# Reading a Nanobody Interface on Acyl Carrier Protein

Target, bacterial acyl carrier protein: MEKEEIFNKIADIISDQFDVERSTITETLNFKTDLDADSIDFVEFVLELEDTFNAEISDEDAEKLNTIDEAVNYILAQQSK

Starting nanobody, the first template, numbered sequentially along its chain: QVQLVETGGGLVQPGGSLRLSCAASGFFFRFLGYGWARQVPGKGLEWVSYISDDGTTYYQDSVKGRFTISRDNAKSTVYLQMNSLKPEDTAVYYCATMFYLRHRNELYESWGQGTQVTVSS

Structure prediction before any mutation:
């Protein structure tokens, strides 16, 4: 899966889940500071990432992911293994 | 996905003590609340105790003062300290987590396989 495709899928999830206008979403969006999300919202977001990309994301790794670009790179690295 | 494994069950005499452990793996231990439920033979499943992500605890009246739930976020583990055990505490004890997924409009739940506690002389 290409980096651009991964970004678009993540941005679509964020737009739908958090009611954010799709056109405002960039690679630097920070999940923890730029969204009005509680802890369960973040858990749901990570679950959606796992389902969409057939990935397993550990608690330790999820805590290190702050921006869309970081999530995109994480998923790319998982797919090359 | 959250996976839960209970340990610490066994046979104990009335008045004895046991400490159950629930090892959680997967994601987000510190963001979730966890509880213990028990299946008494011939009866339905009942909640025993719960601990929220911020450490707030709840107990069923029948165990209050005898059981203590706690969590260790560094070890991703929930504990149930059971003191002054009675024959009526005999059950399979399950660790569980539940939370509502607002976007999916569904209840997420994960349960361990259970650990047997038997209180008998």
């Amino acid at each position: 899966m290409e980096k651009e495709e991964i970004f678009n899928k993540i941005a679509d999830i964020i737009s739908d889940q958090f009611d954010v206008e799709r056109s405002t979403i960039t690679e630097t969006l920070n999940f923890k500071t730029d969204l009005d999300a509680d802890s369960i919202d973040f858990v749901e977001f990570v679950l959606e990432l796992e389902d969409t990309f057939n990935a397993e994301i550990s608690d330790e790794d999820a805590e290190k992911l702050n921006t869309i670009d970081e999530a995109v790179n994480y998923i790319l690295a998982q797919q090359s293994k | 996905q959250v996976q839960l494994v209970e340990t610490g069950g066994g046979l104990v005499q009335p008045g004895g003590s046991l400490r159950l452990s629930c090892a959680a793996s997967g994601f987000f231990f510190r963001f979730l609340g966890y509880g213990w439920a028990r299946q008494v033979p011939g009866k339905g499943l009942e909640w025993v105790s719960y601990i929220s992500d911020d450490g707030t605890t709840y107990y069923q009246d029948s165990v209050k003062g005898r059981f203590t739930i706690s969590r260790d976020n560094a070890k991703s583990t929930v504990y149930l300290q059971m003191n002054s055990l009675k024959p009526e505490d005999t059950a399979v004890y399950y660790c569980a987590t539940m939370f509502y997924l607002r976007h999916r409009n569904e209840l997420y739940e994960s349960w361990g396989q259970g650990t047997q506690v038997t209180v008998s002389s």

Every structure and every binding outcome below is a computed prediction, not a laboratory measurement.

## Trial 1: F27->Q

Q: Would F27->Q, in the binder's CDR1, tighten or loosen the grip on the target?

A: Tighten it, by a large predicted margin; Q27 joins the template. F27 rests against target V43 and L47, and its backbone hydrogen-bonds to target D59. Q27 gives these up, and its side chain hydrogen-bonds to target E50 and to the backbone of I57. Probably a polar side chain suits this spot better than a greasy ring, since it can pair with polar groups there.

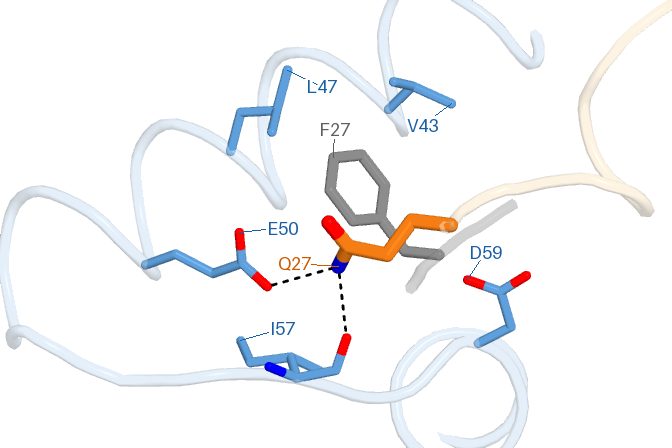
F27->Q in close-up, with the old side chain gray, the new one orange, and target residues V43, L47, E50, I57 and D59 blue. Each close-up shows one of several predicted models, with close polar atoms joined by dashes; some don't hold up in repeat predictions, and the text doesn't count them.

## Trial 2: F28->R and F29->I

Q: Does binding survive F28->R together with F29->I, both in CDR1, intact?

A: No, it is predicted to weaken greatly, and the template stays. F28 nestles against target V43, V46 and L47, and the backbones of F28 and F29 both hydrogen-bond to target D59. With the replacements, the model finds no placement it trusts. A charged arginine is probably a poor match for that greasy patch, though the pair cannot show how much I29 adds to the damage.

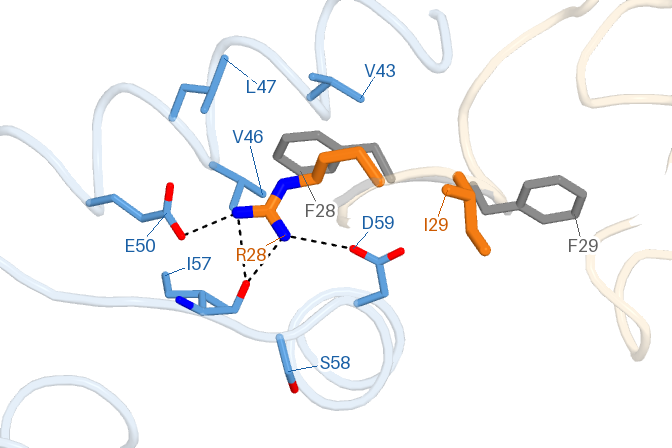
F28->R and F29->I in close-up, with target residues V43, V46, L47, E50, I57, S58 and D59.

## Trial 3: H103->E

Q: If it isn't too much trouble, could you let me know whether H103->E, in CDR3, is likely to hurt the interaction with the target?

A: No, the interaction probably stays about the same, so the template is unchanged. H103 hydrogen-bonds to target D16, and E103 loses that bond. Both residues lie against target Q17 and E44 and keep a backbone hydrogen bond to E44. These shared contacts may be what holds the prediction level.

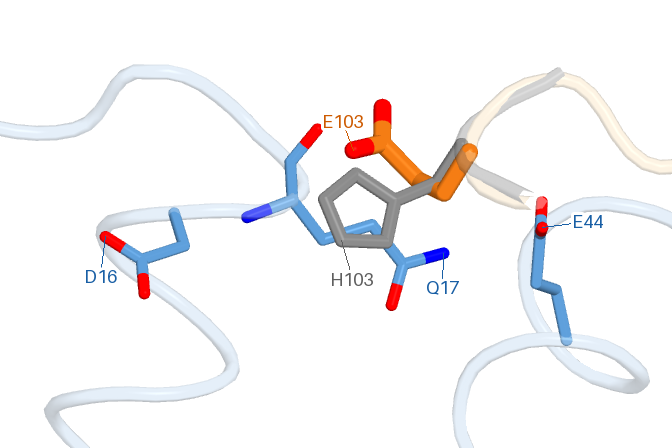
H103->E in close-up, with target residues D16, Q17 and E44.

## Trial 4: F99->V and R104->D

Q: Choose one label for F99->V plus R104->D, both in CDR3: beneficial, detrimental, or neutral.

A: Detrimental, and severely so in the prediction; the template stays. F99 touches target I40. R104 does far more: it forms salt bridges with target E48 and D51, its side chain hydrogen-bonds to the backbone of L47, and its own backbone bonds to E44. The variant has no reliable modelled placement. Aspartate probably repels the acids that arginine attracts, but V99 may share the blame.

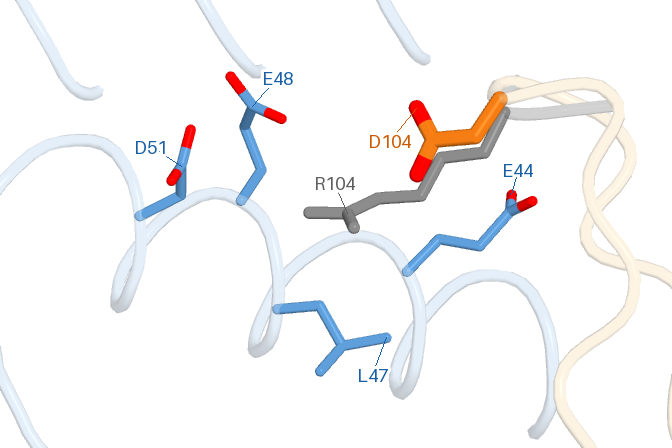
R104->D in close-up, with target residues E44, L47, E48 and D51.

## Trial 5: Q27->F and H103->F

Q: With Q27->F and H103->F, is binding to the target tightened or loosened?

A: Loosened, by the look of the prediction, and plainly; the template stays. F27 returns to target V43 and L47 but loses the side-chain bonds to E50 and the backbone of I57. F103 gains contact with target F18 and D41 and keeps Q17 and E44, yet loses the bond to D16. The added greasy contact apparently doesn't repay the lost polar bonds, though the two effects can't be separated.

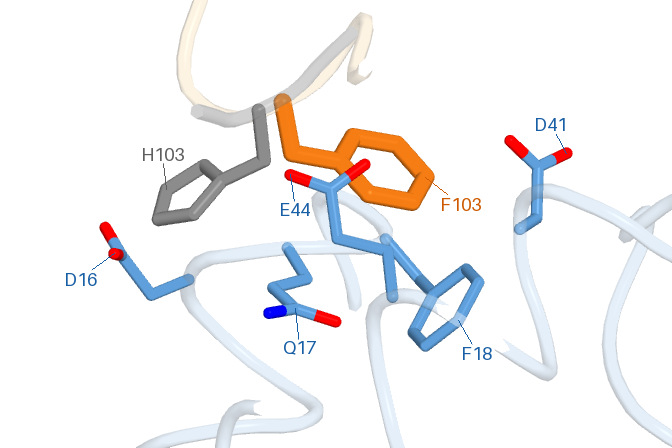
H103->F in close-up, with target residues D16, Q17, F18, D41 and E44.

## Trial 6: L32->Y and R102->G

Q: Would L32->Y in CDR1 with R102->G in CDR3 tighten or loosen the grip on the target?

A: Loosen it, by a large predicted margin, so the template holds. L32 makes only marginal contact with target I40. R102 forms a salt bridge with target D41, and its backbone bonds to E44. The variant cannot be placed with confidence. Glycine has no side chain to carry the positive charge, which is a likely cause, but Y32 came with it and is not cleared.

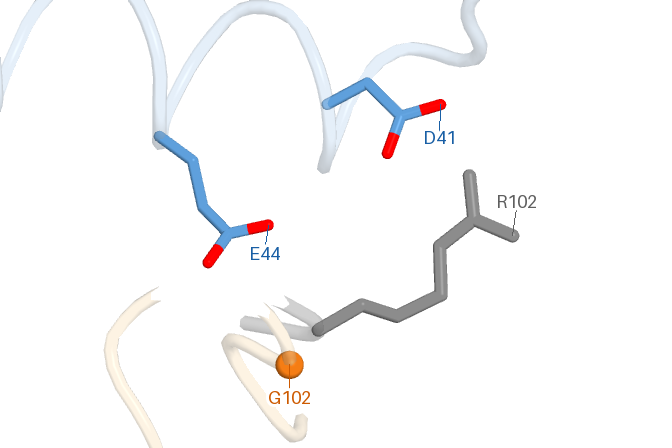
R102->G in close-up, with target residues D41 and E44.

## Trial 7: F28->D

Q: Does binding survive F28->D intact?

A: No, it is predicted to weaken greatly, and the template stays. This replacement stands alone, so the loss belongs to position 28. The phenylalanine sits among target V43, V46 and L47, with a backbone bond to D59; for D28 the model offers no dependable placement. A small, negatively charged side chain is probably unwelcome in a greasy patch.

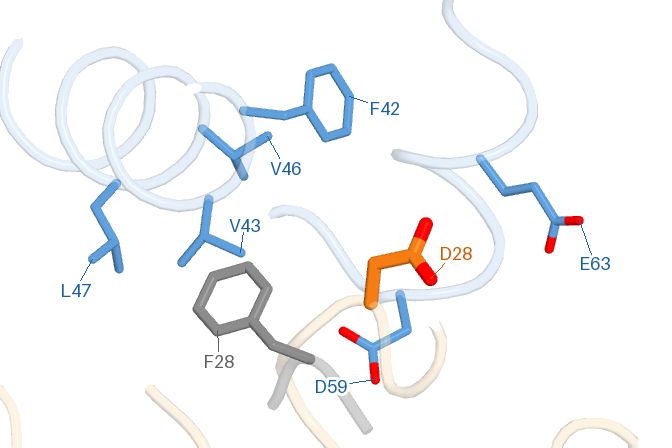
F28->D in close-up, with target residues F42, V43, V46, L47, D59 and E63.

## Trial 8: F31->W

Q: If it isn't too much trouble, could you let me know whether F31->W, in CDR1, is likely to hurt the interaction with the target?

A: No, it should actually help: the predicted gain is plain, and W31 joins the template. F31 touches target F42, V43 and E63, with a backbone bond to S39. W31 keeps all of that and also reaches S39, D59 and A62 with its side chain. The larger aromatic surface probably accounts for the gain.

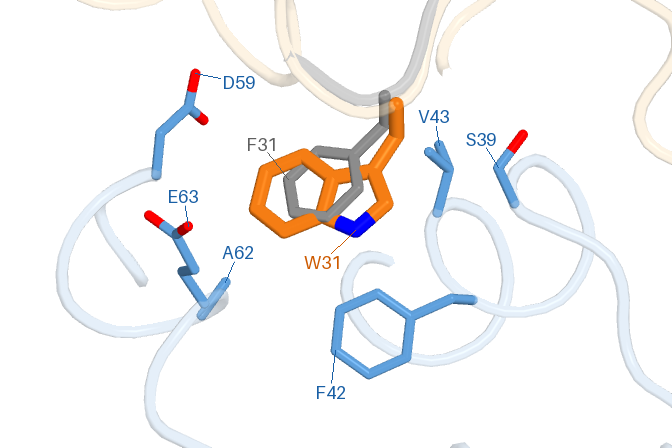
F31->W in close-up, with target residues S39, F42, V43, D59, A62 and E63.

## Trial 9: Q27->F and F29->D

Q: Choose one label for Q27->F plus F29->D: beneficial, detrimental, or neutral.

A: Detrimental, with a large predicted loss; the template stays. Q27 holds target E50 and the backbone of I57 through its side chain, while F29 contributes a backbone bond to target D59. Neither new residue gets a trustworthy modelled position. D29 may bring a negative charge too near D59, but F27 also gives up a favorable glutamine, so the blame is shared.

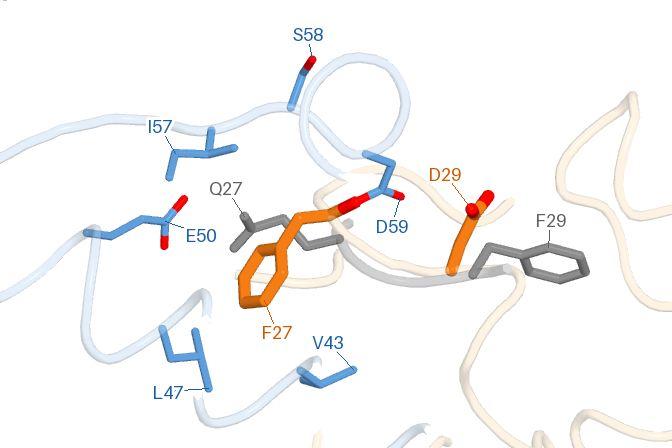
Q27->F and F29->D in close-up, with target residues V43, L47, E50, I57, S58 and D59.

## Trial 10: F29->N and R104->Y

Q: With F29->N and R104->Y, is binding to the target tightened or loosened?

A: Loosened, by the look of the prediction, and heavily; the template stays. N29 loses the backbone bond to target D59 and keeps only a faint contact there. Y104 still hydrogen-bonds to target E48 and D51 and to the backbones of L47 and E48, but the salt bridges and the backbone bond to E44 are gone. Uncharged tyrosine probably can't replace arginine's attraction to acids, though N29 may matter too.

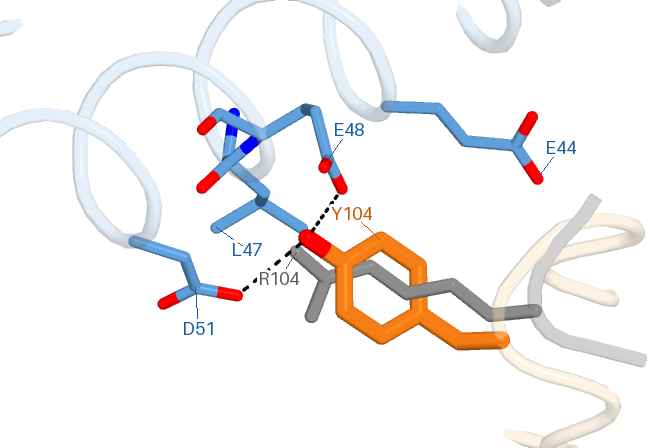
R104->Y in close-up, with target residues E44, L47, E48 and D51.

## Trial 11: H103->E and Y108->H

Q: Would H103->E with Y108->H, both in CDR3, tighten or loosen the grip on the target?

A: Tighten it, plainly, in the prediction; both replacements join the template. H103 now hydrogen-bonds to target E44 and the backbone of Q17. E103 loses those side-chain bonds and sits near D16, a like charge, while keeping contact with Q17 and E44 and the backbone bond to E44. Residue 108 has no lasting target contact before or after. The contacts don't explain the gain, and the pair doesn't show which replacement earns it.

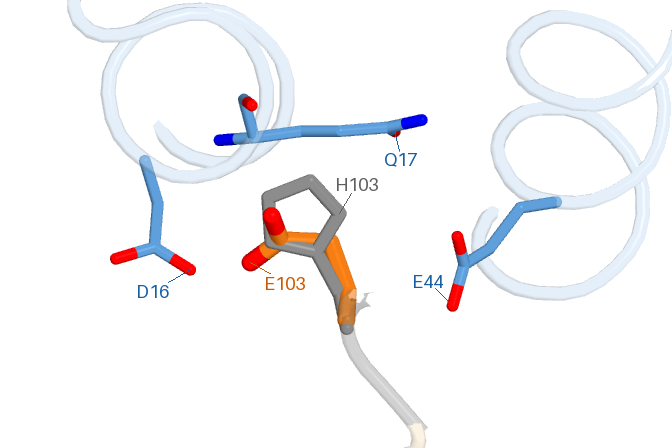
H103->E in close-up, with target residues D16, Q17 and E44.

## Trial 12: W31->F and L101->F

Q: Does binding survive W31->F with L101->F, in CDR1 and CDR3, intact?

A: No, it is predicted to weaken greatly, so the template stays. F31 keeps every target contact listed for W31. F101 even widens its reach, from target E44 alone to I40, V43, E44 and L47. Meanwhile, R104 loses its side-chain bond to the backbone of L47. That loss may contribute, but the contacts don't account for so large a drop.

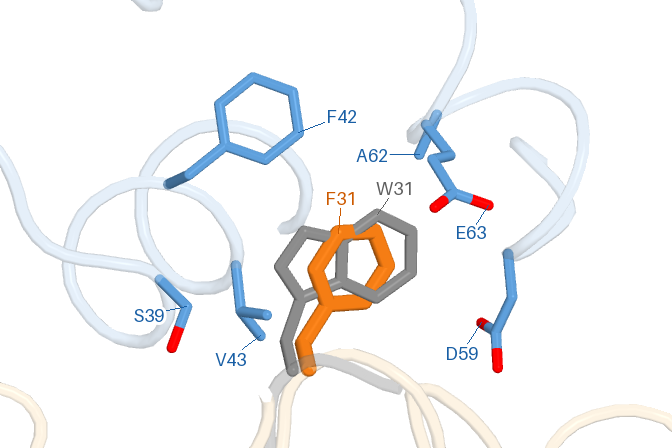
W31->F in close-up, with target residues S39, F42, V43, D59, A62 and E63.

## Trial 13: F99->Y

Q: If it isn't too much trouble, could you let me know whether F99->Y, in CDR3, is likely to hurt the interaction with the target?

A: No, the interaction probably stays about the same, and the template is kept. Both residues touch target I40 and nothing else. Tyrosine keeps the aromatic ring, which is probably enough for this modest contact.

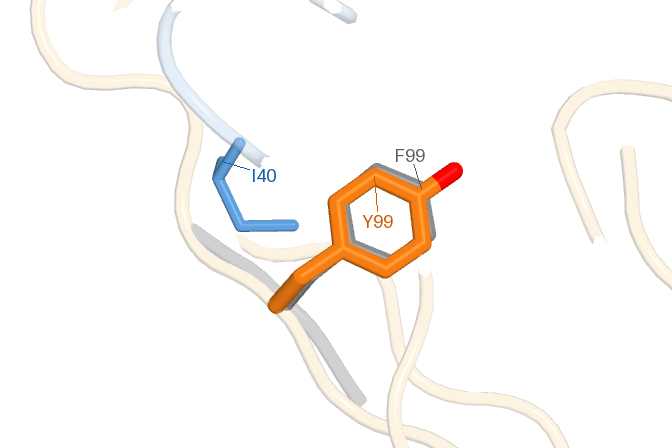
F99->Y in close-up, with target residue I40.

## Trial 14: F28->L and Y100->N

Q: Choose one label for F28->L plus Y100->N, in CDR1 and CDR3: beneficial, detrimental, or neutral.

A: Detrimental, by a large predicted margin; the template stays. F28 fills space beside target V43, V46 and L47, while Y100 only grazes I40. The model settles on no firm position for either new residue. Leucine is greasy but lacks the aromatic ring, which may be why it falls short; N100 leaves some doubt.

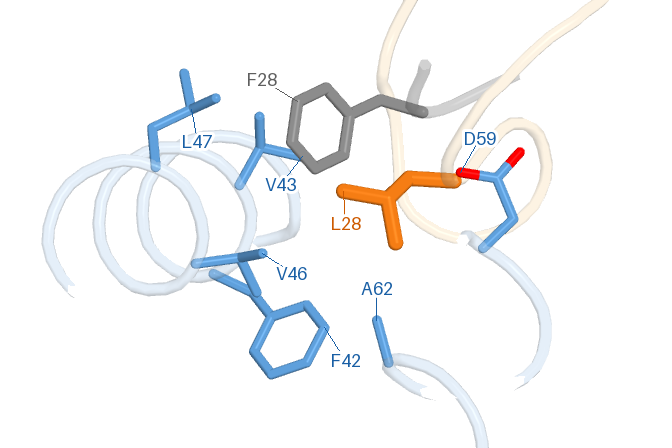
F28->L in close-up, with target residues F42, V43, V46, L47, D59 and A62.

## Trial 15: W31->F and E103->H

Q: With W31->F and E103->H, is binding to the target tightened or loosened?

A: Loosened, by the look of the prediction, and plainly; the template stays. F31 loses side-chain contact with target S39 but keeps its backbone bond there and its other contacts. H103 removes the like charge near D16 and still touches Q17 and E44. The smaller ring at 31 probably costs something, as Trial 8 suggests, but the share due to H103 is unknown.

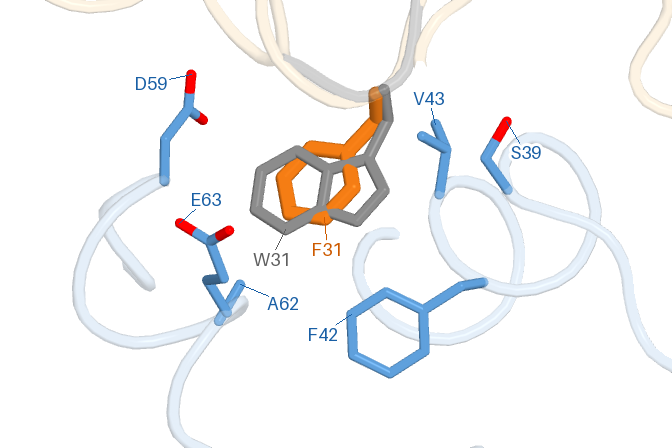
W31->F in close-up, with target residues S39, F42, V43, D59, A62 and E63.

## Trial 16: L101->N and R104->Y

Q: Would L101->N with R104->Y, both in CDR3, tighten or loosen the grip on the target?

A: Loosen it, by a large predicted margin; the template stays. L101 touches target E44, and R104 has its salt bridges to E48 and D51 plus bonds to E44 and the backbone of L47. The variant has no credible modelled placement. Losing arginine's positive charge is again a likely factor, with N101's part unresolved.

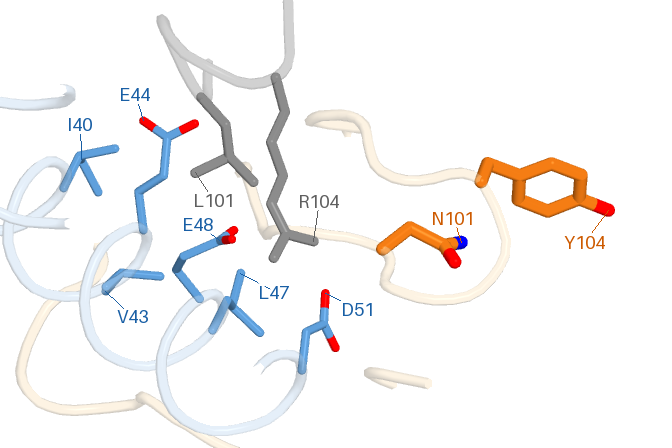
L101->N and R104->Y, laid onto the earlier design's pose, with target residues I40, V43, E44, L47, E48 and D51.

## Trial 17: F28->V

Q: Does binding survive F28->V intact?

A: No, it is predicted to weaken greatly, and the template stays. V28 keeps the backbone bond to target D59 and contact with V43, but loses V46 and L47. Nearby, W31 loses contact with D59 and A62. Valine is greasy but small, so it probably leaves part of the patch uncovered.

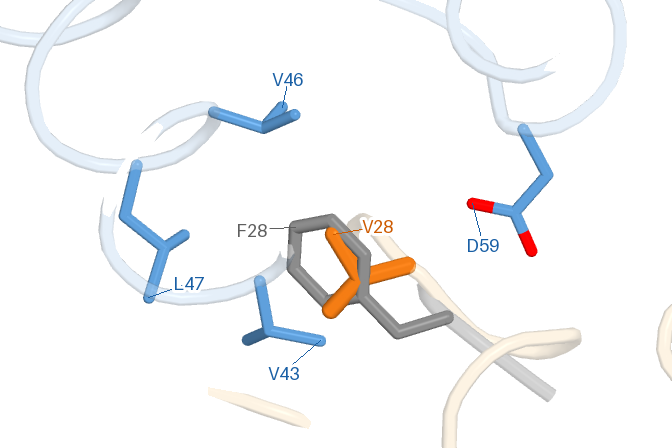
F28->V in close-up, with target residues V43, V46, L47 and D59.

## The Best Design

The overall best is the template set in Trial 11, carrying Q27, W31, E103 and H108. It is predicted to bind far better than the starting nanobody.

Final sequence: QVQLVETGGGLVQPGGSLRLSCAASGQFFRWLGYGWARQVPGKGLEWVSYISDDGTTYYQDSVKGRFTISRDNAKSTVYLQMNSLKPEDTAVYYCATMFYLRERNELHESWGQGTQVTVSS

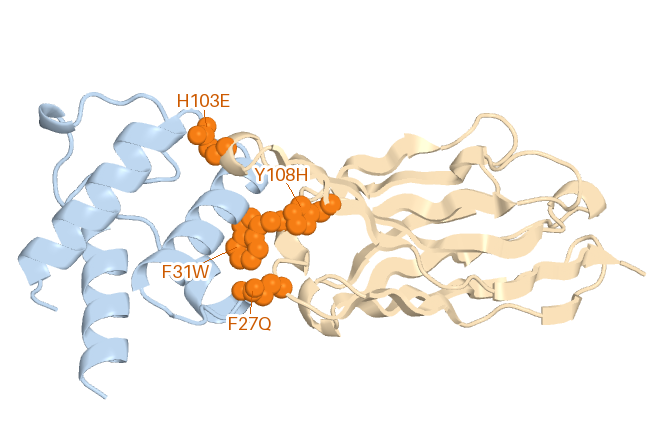
The whole final complex, with the target pale blue, the binder pale orange, and side chains that differ from the start as orange spheres.

## What This Target Wants From a Binder

The predictions favor a binder that joins a greasy, aromatic CDR1 to a positively charged CDR3.

Keep phenylalanine at 28, against target V43, V46 and L47. Aspartate and valine each fail there alone, and arginine and leucine fail in pairs. At 31, favor tryptophan, whose wide ring spans S39 to E63. At 27, favor glutamine, which bonds to E50 and the backbone of I57; both pairs that restore phenylalanine do worse. Treat F29 with care: its backbone bonds to D59, and all three pairs that change it lose heavily.

In CDR3, keep arginine at 104, facing E48 and D51, and at 102, facing D41. Avoid negative or uncharged replacements at 104 and glycine at 102, remembering that these were tested only in pairs. L101 also looks worth keeping, with the same caution. Position 99 accepts phenylalanine or tyrosine beside I40.

Position 103 is more forgiving: glutamate is neutral alone and part of a gain alongside H108, for reasons the contacts leave open. R30, which forms a salt bridge with E63, was never varied, so its importance is only an expectation.

Above all, more contact is not always better: F103 and F101 both touch more of the target, yet the pairs containing them are predicted to bind less well.